Mutating a minibinder against Cro protein

The target is Cro protein.

Target sequence: MGLPRVSQYGIWQELRVIRTKDGHSLSSLAKAAGISLAYLSDLENGHRWPNATQLKKLAMALNCPMSVLERHRNVDSEGGSVAFRQLVADVVAEELERRAS

Starting binder: PSEAEKRKRYEELAKRLIRKIKRKFNEPEFSEDTEELFEELEPTNIELFEALDKGDKVAAENKLDEGGKVFTKIMEQIIKDREENQ

This is the structural model for those sequences.
Amino acid sequence: MGLPRVSQYGIWQELRVIRTKDGHSLSSLAKAAGISLAYLSDLENGHRWPNATQLKKLAMALNCPMSVLERHRNVDSEGGSVAFRQLVADVVAEELERRAS
Amino acid sequence: PSEAEKRKRYEELAKRLIRKIKRKFNEPEFSEDTEELFEELEPTNIELFEALDKGDKVAAENKLDEGGKVFTKIMEQIIKDREENQ
Repeated sequence: MGLPRVSQYGIWQELRVIRTKDGHSLSSLAKAAGISLAYLSDLENGHRWPNATQLKKLAMALNCPMSVLERHRNVDSEGGSVAFRQLVADVVAEELERRAS
Repeated sequence: PSEAEKRKRYEELAKRLIRKIKRKFNEPEFSEDTEELFEELEPTNIELFEALDKGDKVAAENKLDEGGKVFTKIMEQIIKDREENQ
């Protein structure tokens, strides 16, 4: 029974869809955009939020407008989905600590 | 652990999550409409913890999204309840 860590922002669907449709691996996109593979993986999986520079680099590498990639803060700009995900992450962390003791 | 024991654990985690949510809002009493939303959220949470434990990332992300939407409705209902009680 192995509960994984829950990402704060969730999957960056716009990036994943366009990247995979264009045939890019994470590695090839990271090289093309000048972003480390680890950092790009964190961005796509929702452990980090993209800044404007990263968004521009990714849009250029994917040859698409920035507006197509632009990530909105989940479906709720006031952070409801982020808050929910954080509470889930807290429960998972507590459970993992209990299992480890 | 048996599948029944795992399911019981997911139910316990789901209830703990509901308690954390209720504590975060710190309302002395939740309206009937808000309690209905918590009831809607609980089975989603059970399935979420099951998906997380099984390593089913797609199912887990879907349940996180679904739960987030219900959580947003809870936030909105609580705000509405507060305004009506003023």

All structures and binding outcomes here are computer predictions, not measurements.

The first mutant combines E61K and M75Q in the binder's third helix, and predicted affinity stays about the same. Reversing the charge at 61 trades a salt bridge with target R85 and a contact with target I11 for contacts with target E14 and V68. Position 75 only grazes target G80 with either side chain. Neither mutation is kept.

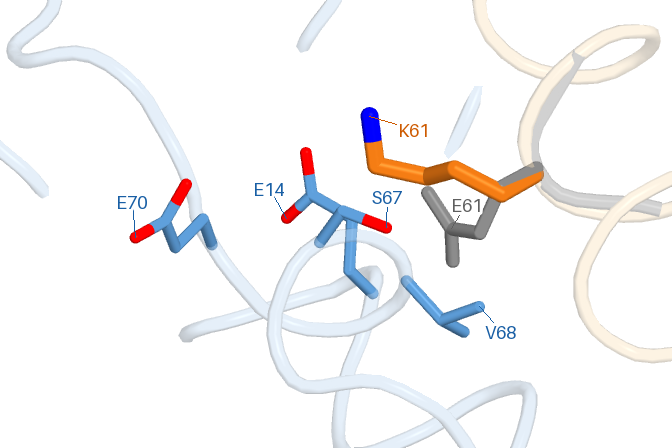
E61K near target E14, S67, V68 and E70, with the old side chain gray, the new one orange and target residues blue. Throughout, dashed lines are the polar contacts of just the one model drawn; a bond that most other predictions lack is treated as absent in the text.

R82N, near the end of the same helix, leaves the modelled interaction essentially unchanged. Neither arginine nor asparagine holds a lasting contact with the target in this pose. The starting binder remains the best design so far.

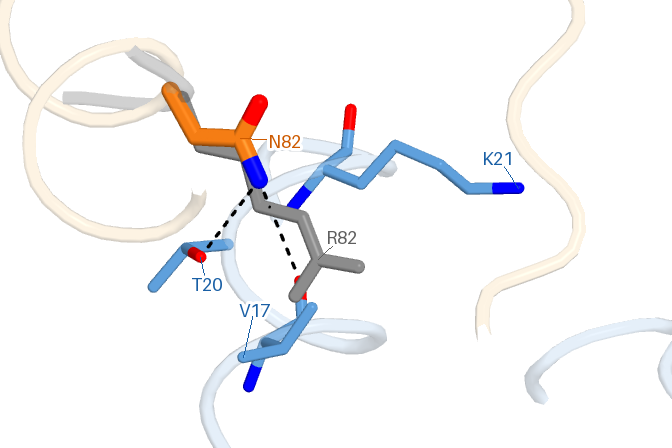
R82N with target V17, T20 and K21.

With R16P in helix 1 and L52R in helix 2, the mutant is expected to be a much weaker binder. Originally, R16 lies against target V91 and forms a salt bridge with target E94, while L52 touches target P4 and V6. The mutant cannot be placed reliably, so its contacts are unknown. Proline may disrupt the helix, or arginine may suit a nonpolar patch poorly. Both are dropped.

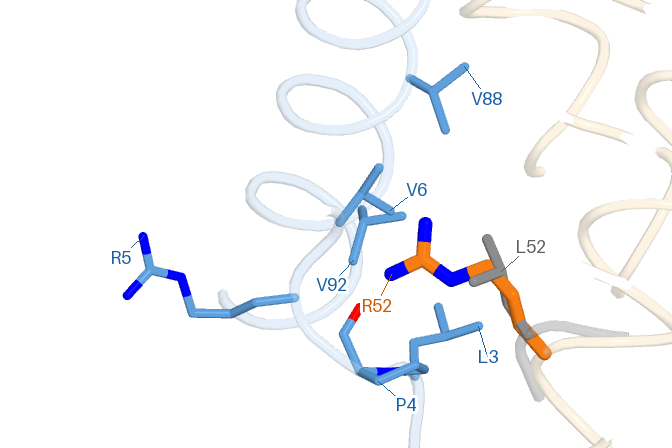
L52R laid onto the earlier pose, near target L3, P4, R5 and V6.

Next come K20N and K24E in helix 1, and predicted affinity rises. N20 gives up a salt bridge with target E94, and E24 exchanges a contact with target L87 for a hydrogen bond to target Y9. The binder also shifts, leaving target L3, P4 and V6 while its F25, N26 and E27 meet target W49 and N51. The new placement may explain the gain, though neither mutation is tested alone. Both carry forward.

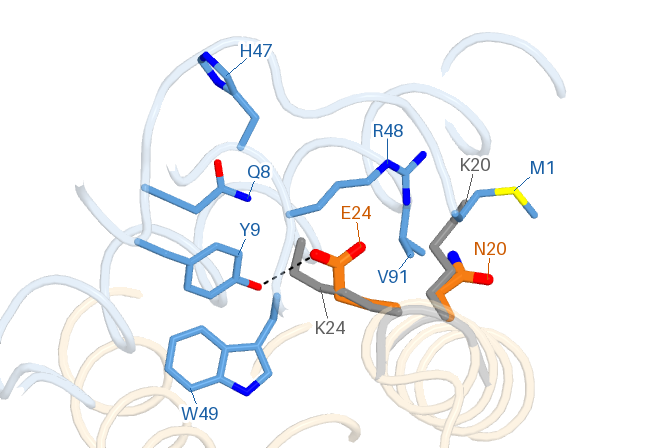
K20N and K24E with target residues including Y9, W49 and V91.

M75E in helix 3 makes little difference to predicted binding. Methionine rests against target Y9, W49 and V75, whereas glutamate turns to target H72 and R73, pairing with the arginine's charge and hydrogen bonding to its backbone. The polar gains may simply offset the lost nonpolar contacts. The best design so far keeps M75.

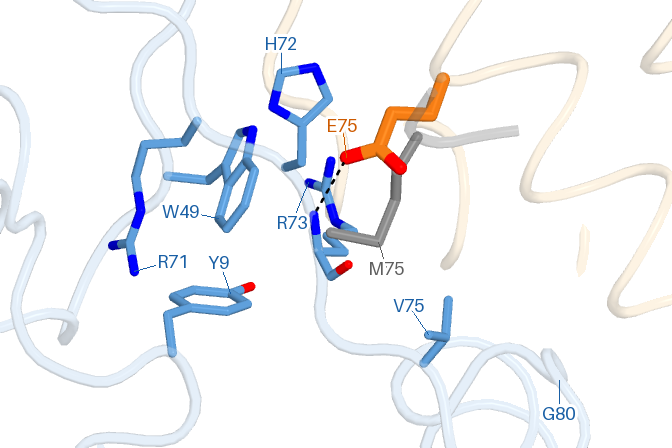
M75E among target Y9, W49, H72, R73 and V75.

L48F in helix 2 is also expected to leave affinity about where it is. Leucine touches target F84 and V88, and phenylalanine touches target V88 and V92. One hydrophobic contact seems to replace another along the same target helix, and L48 stays.

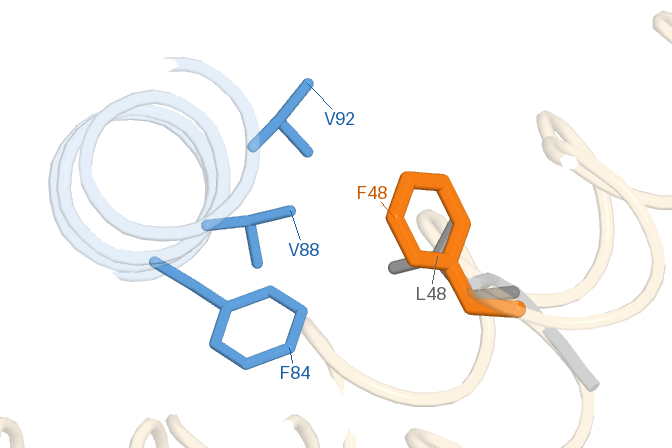
L48F beside target F84, V88 and V92.

Pairing I21T in helix 1 with M75E is predicted to improve binding. The smaller threonine contacts target L87 instead of F84, and E75 again engages target H72 and R73. Binder E24 forms a salt bridge with target R73, as it does with M75E alone, but now adds a backbone hydrogen bond to it. Since M75E alone is neutral, I21T appears to make the difference, at least alongside E75. Both are kept.

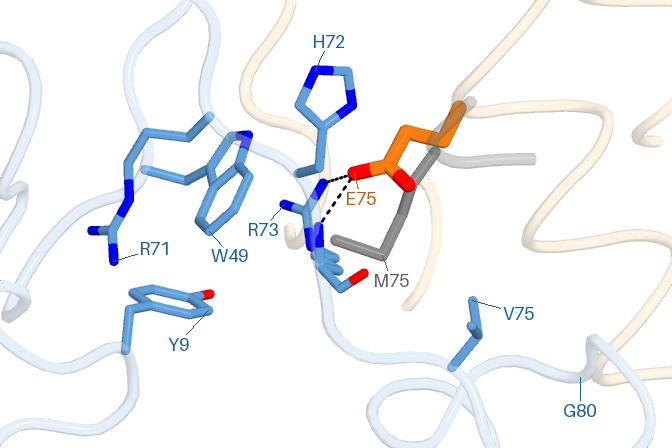
M75E in the double mutant, with target Y9, W49, H72 and R73.

With F71L in helix 3, predicted affinity falls sharply. Phenylalanine spans target R73, S81, A83 and F84, but leucine reaches only A83 and F84. Hydrophobicity alone seems insufficient here, and a flat ring may be needed to reach the target's loop. F71 is retained.

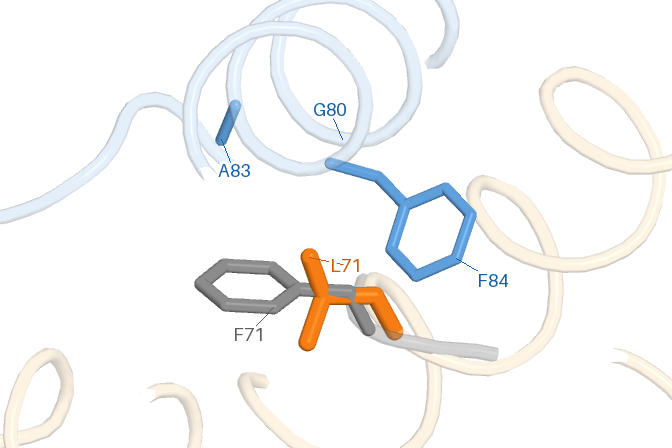
F71L next to target G80, A83 and F84.

G67F and R82M, both in helix 3, make the modelled interaction far weaker. In the best design so far, R82 now lies against target A52, L55 and M66 and forms a salt bridge with target E70, while G67 just brushes target F84. No dependable pose emerges for the mutant. Methionine cannot form that salt bridge, and a ring at 67 may crowd the interface, but the two effects cannot be separated. Neither mutation is adopted.

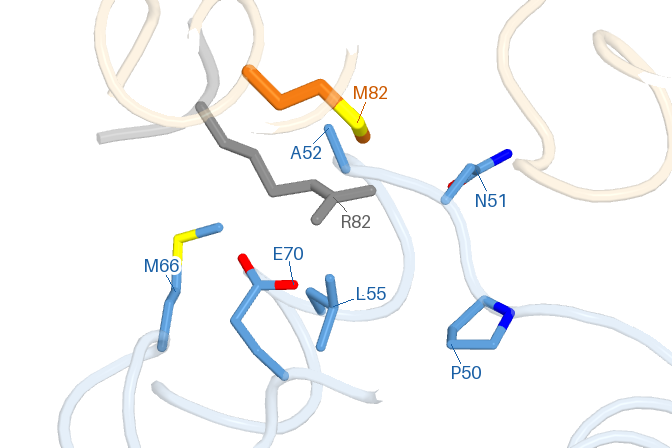
R82M laid onto the earlier pose, near target A52, L55, M66 and E70.

D65T and T72L, in the same helix, are expected to enhance affinity. T65 replaces a salt bridge to target R85 with a hydrogen bond, touches target E78, and removes a negative charge near target D76. L72 settles against target V75, G80 and S81, which threonine only skims. Less repulsion and a closer fit to this loop could both contribute. The pair joins the best design so far.

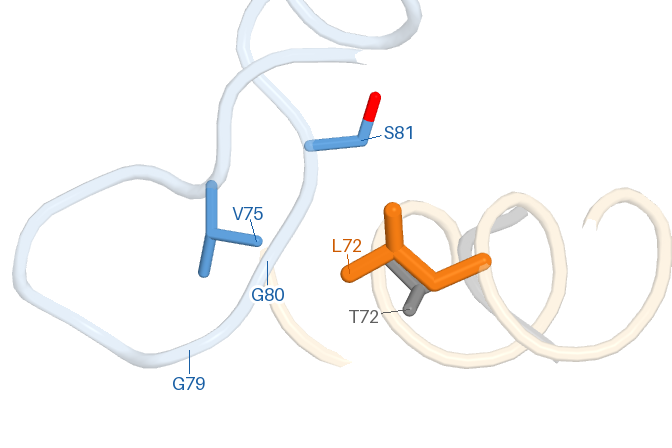
T72L with target V75, G79, G80 and S81.

The mutant carrying L64H and L72P, again in helix 3, is expected to be a weaker binder. Histidine keeps leucine's contacts with target R85 and V88, but proline loses the close fit to the target's loop. Proline is the more obvious suspect, as it also strains helices, although a polar group beside target V88 could cost something too. Both leucines stay.

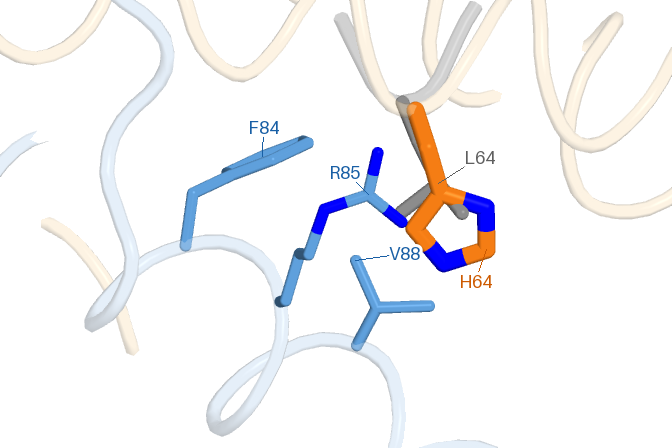
L64H beside target F84, R85 and V88.

E24Y in helix 1 and T65N in helix 3 are predicted to impair binding severely. N65 preserves threonine's contacts with target E78 and R85. Y24 sits against target A83 and L87, without glutamate's bonds to target Y9 and R73, and the neighboring binder loop loses contacts with target N51 and A52. This suggests that position 24 accounts for much of the loss. The mutant is set aside.

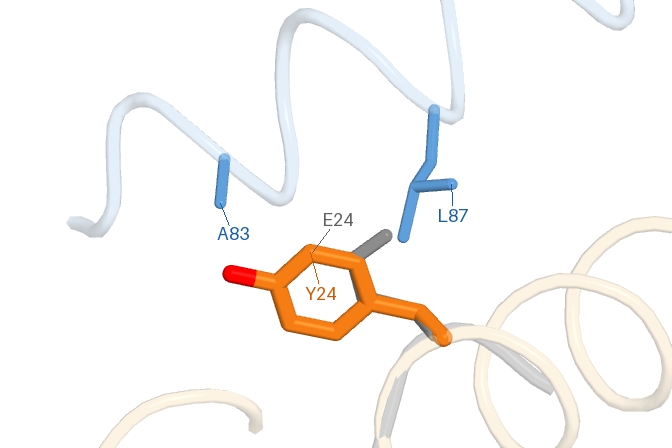
E24Y with target A83 and L87.

When L72W and E75W enter helix 3 together, predicted affinity drops steeply. W72 leaves target V75, G80 and S81 and hardly reaches target E70, while W75 abandons target H72 and R73 for L55. The binder shifts, and its E24 loses hold of target Y9. The two large rings probably do not fit against the target's loop, and neither is kept.

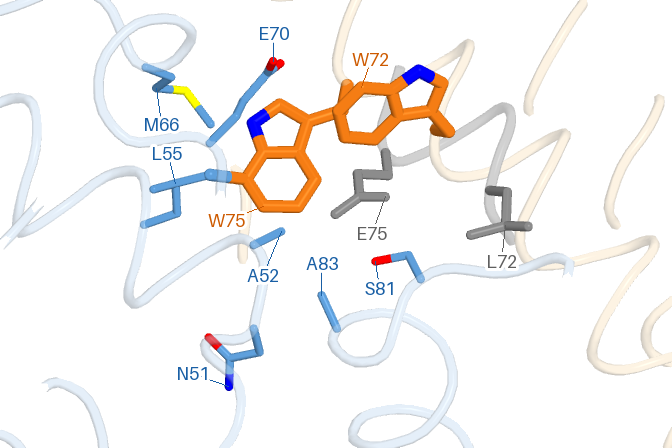
L72W and E75W with target residues including L55, M66 and E70.

F71H strengthens the modelled interaction. Histidine keeps the ring's contacts with target R73, S81 and F84 and adds a hydrogen bond to S81. Nearby, binder G68 regains a backbone hydrogen bond with target S81, and binder E75 recovers its salt bridge with target R73, both lost when T65 and L72 arrived. Together with the leucine result, this suggests a site suited to a flat ring, especially one with a polar edge. H71 carries forward.

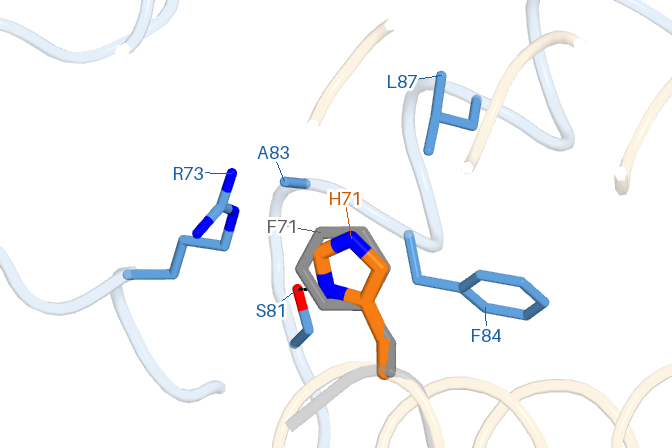
F71H among target R73, S81, A83, F84 and L87.

L13W and T21W, both in helix 1, are expected to reduce affinity greatly. W13 still touches target V91 but no longer E95, and W21 leaves target L87 for glancing contact with target Q8 and Y9. Tryptophan may be too bulky where the binder's helix meets the target's, though either mutation could be responsible. L13 and T21 remain.

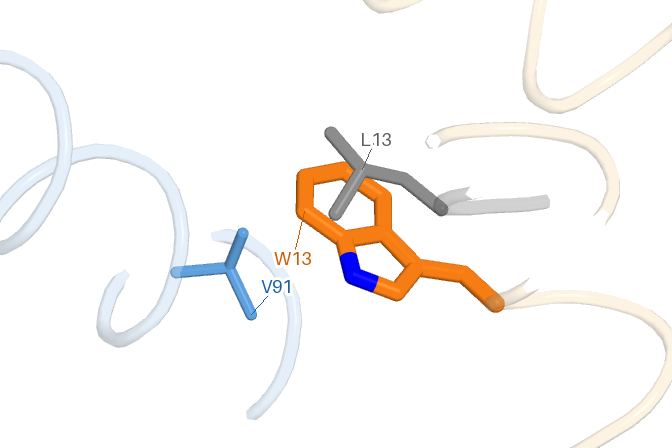
L13W beside target V91.

With D53A in helix 2 and E61D in helix 3, predicted affinity holds roughly steady. Salt bridges from D53 to target R99 and from E61 to target R85 both disappear, and neither replacement makes a stable contact. Those bridges seem to add little, as is common for charge pairs exposed to water. The mutations are not taken up.

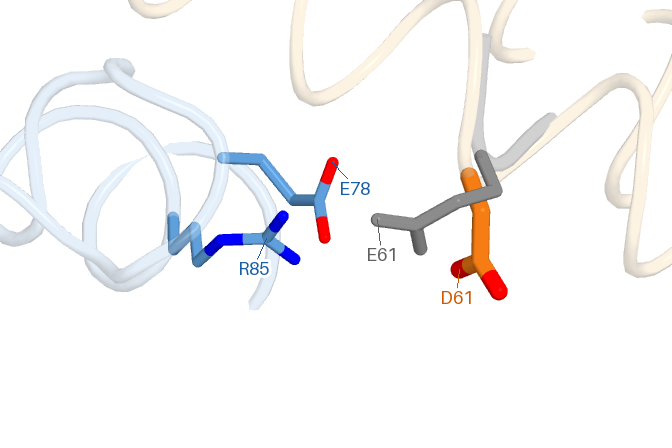
E61D with target E78 and R85.

The best design overall carries K20N, I21T, K24E, D65T, F71H, T72L and M75E, and it is expected to be a much stronger binder than the starting sequence.

Final binder: PSEAEKRKRYEELAKRLIRNTKREFNEPEFSEDTEELFEELEPTNIELFEALDKGDKVAAENKLTEGGKVHLKIEEQIIKDREENQ

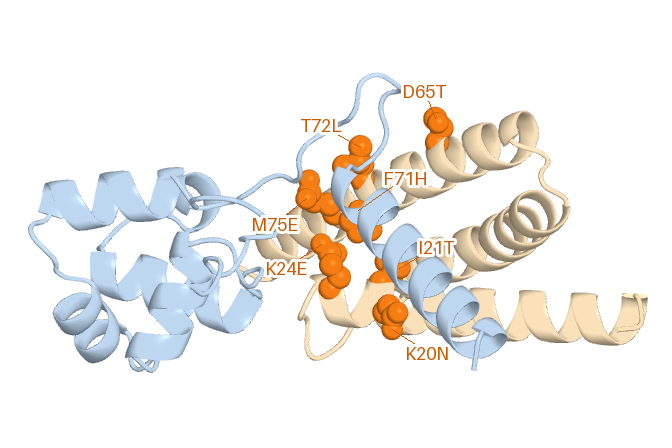
The final complex, with the target pale blue, the binder pale orange and side chains that differ from the start as orange spheres.

Against this target, the predictions favor a largely nonpolar face over the helix bearing target F84, L87, V88 and V91. Binder L13, L17, L41, L48, F49 and L64 supply it, with a small threonine at 21. At its edge, binder R9 and R16 pair with target E95 and E94.

They also favor a close, partly polar fit to the target's loops. On the binder, that means glutamates at 24 and 75 around target R73, with E24 also bonding to target Y9, and a ring at 71 that can hydrogen bond to target S81. Threonine at 65 and leucine at 72 suit the same long loop, while binder N26 and E27 hold the region around target N51 and binder R82 pairs with target E70. The evidence is cleanest at 71, since most other positions change in pairs or go untested.

The predictions argue against leucine at 71 and, less directly, against proline within the helices, large aromatic replacements at 13, 21, 24, 67, 72 and 75, and loss of the arginine at 82. Binder positions 48, 53 and 61 appear tolerant of the changes tried.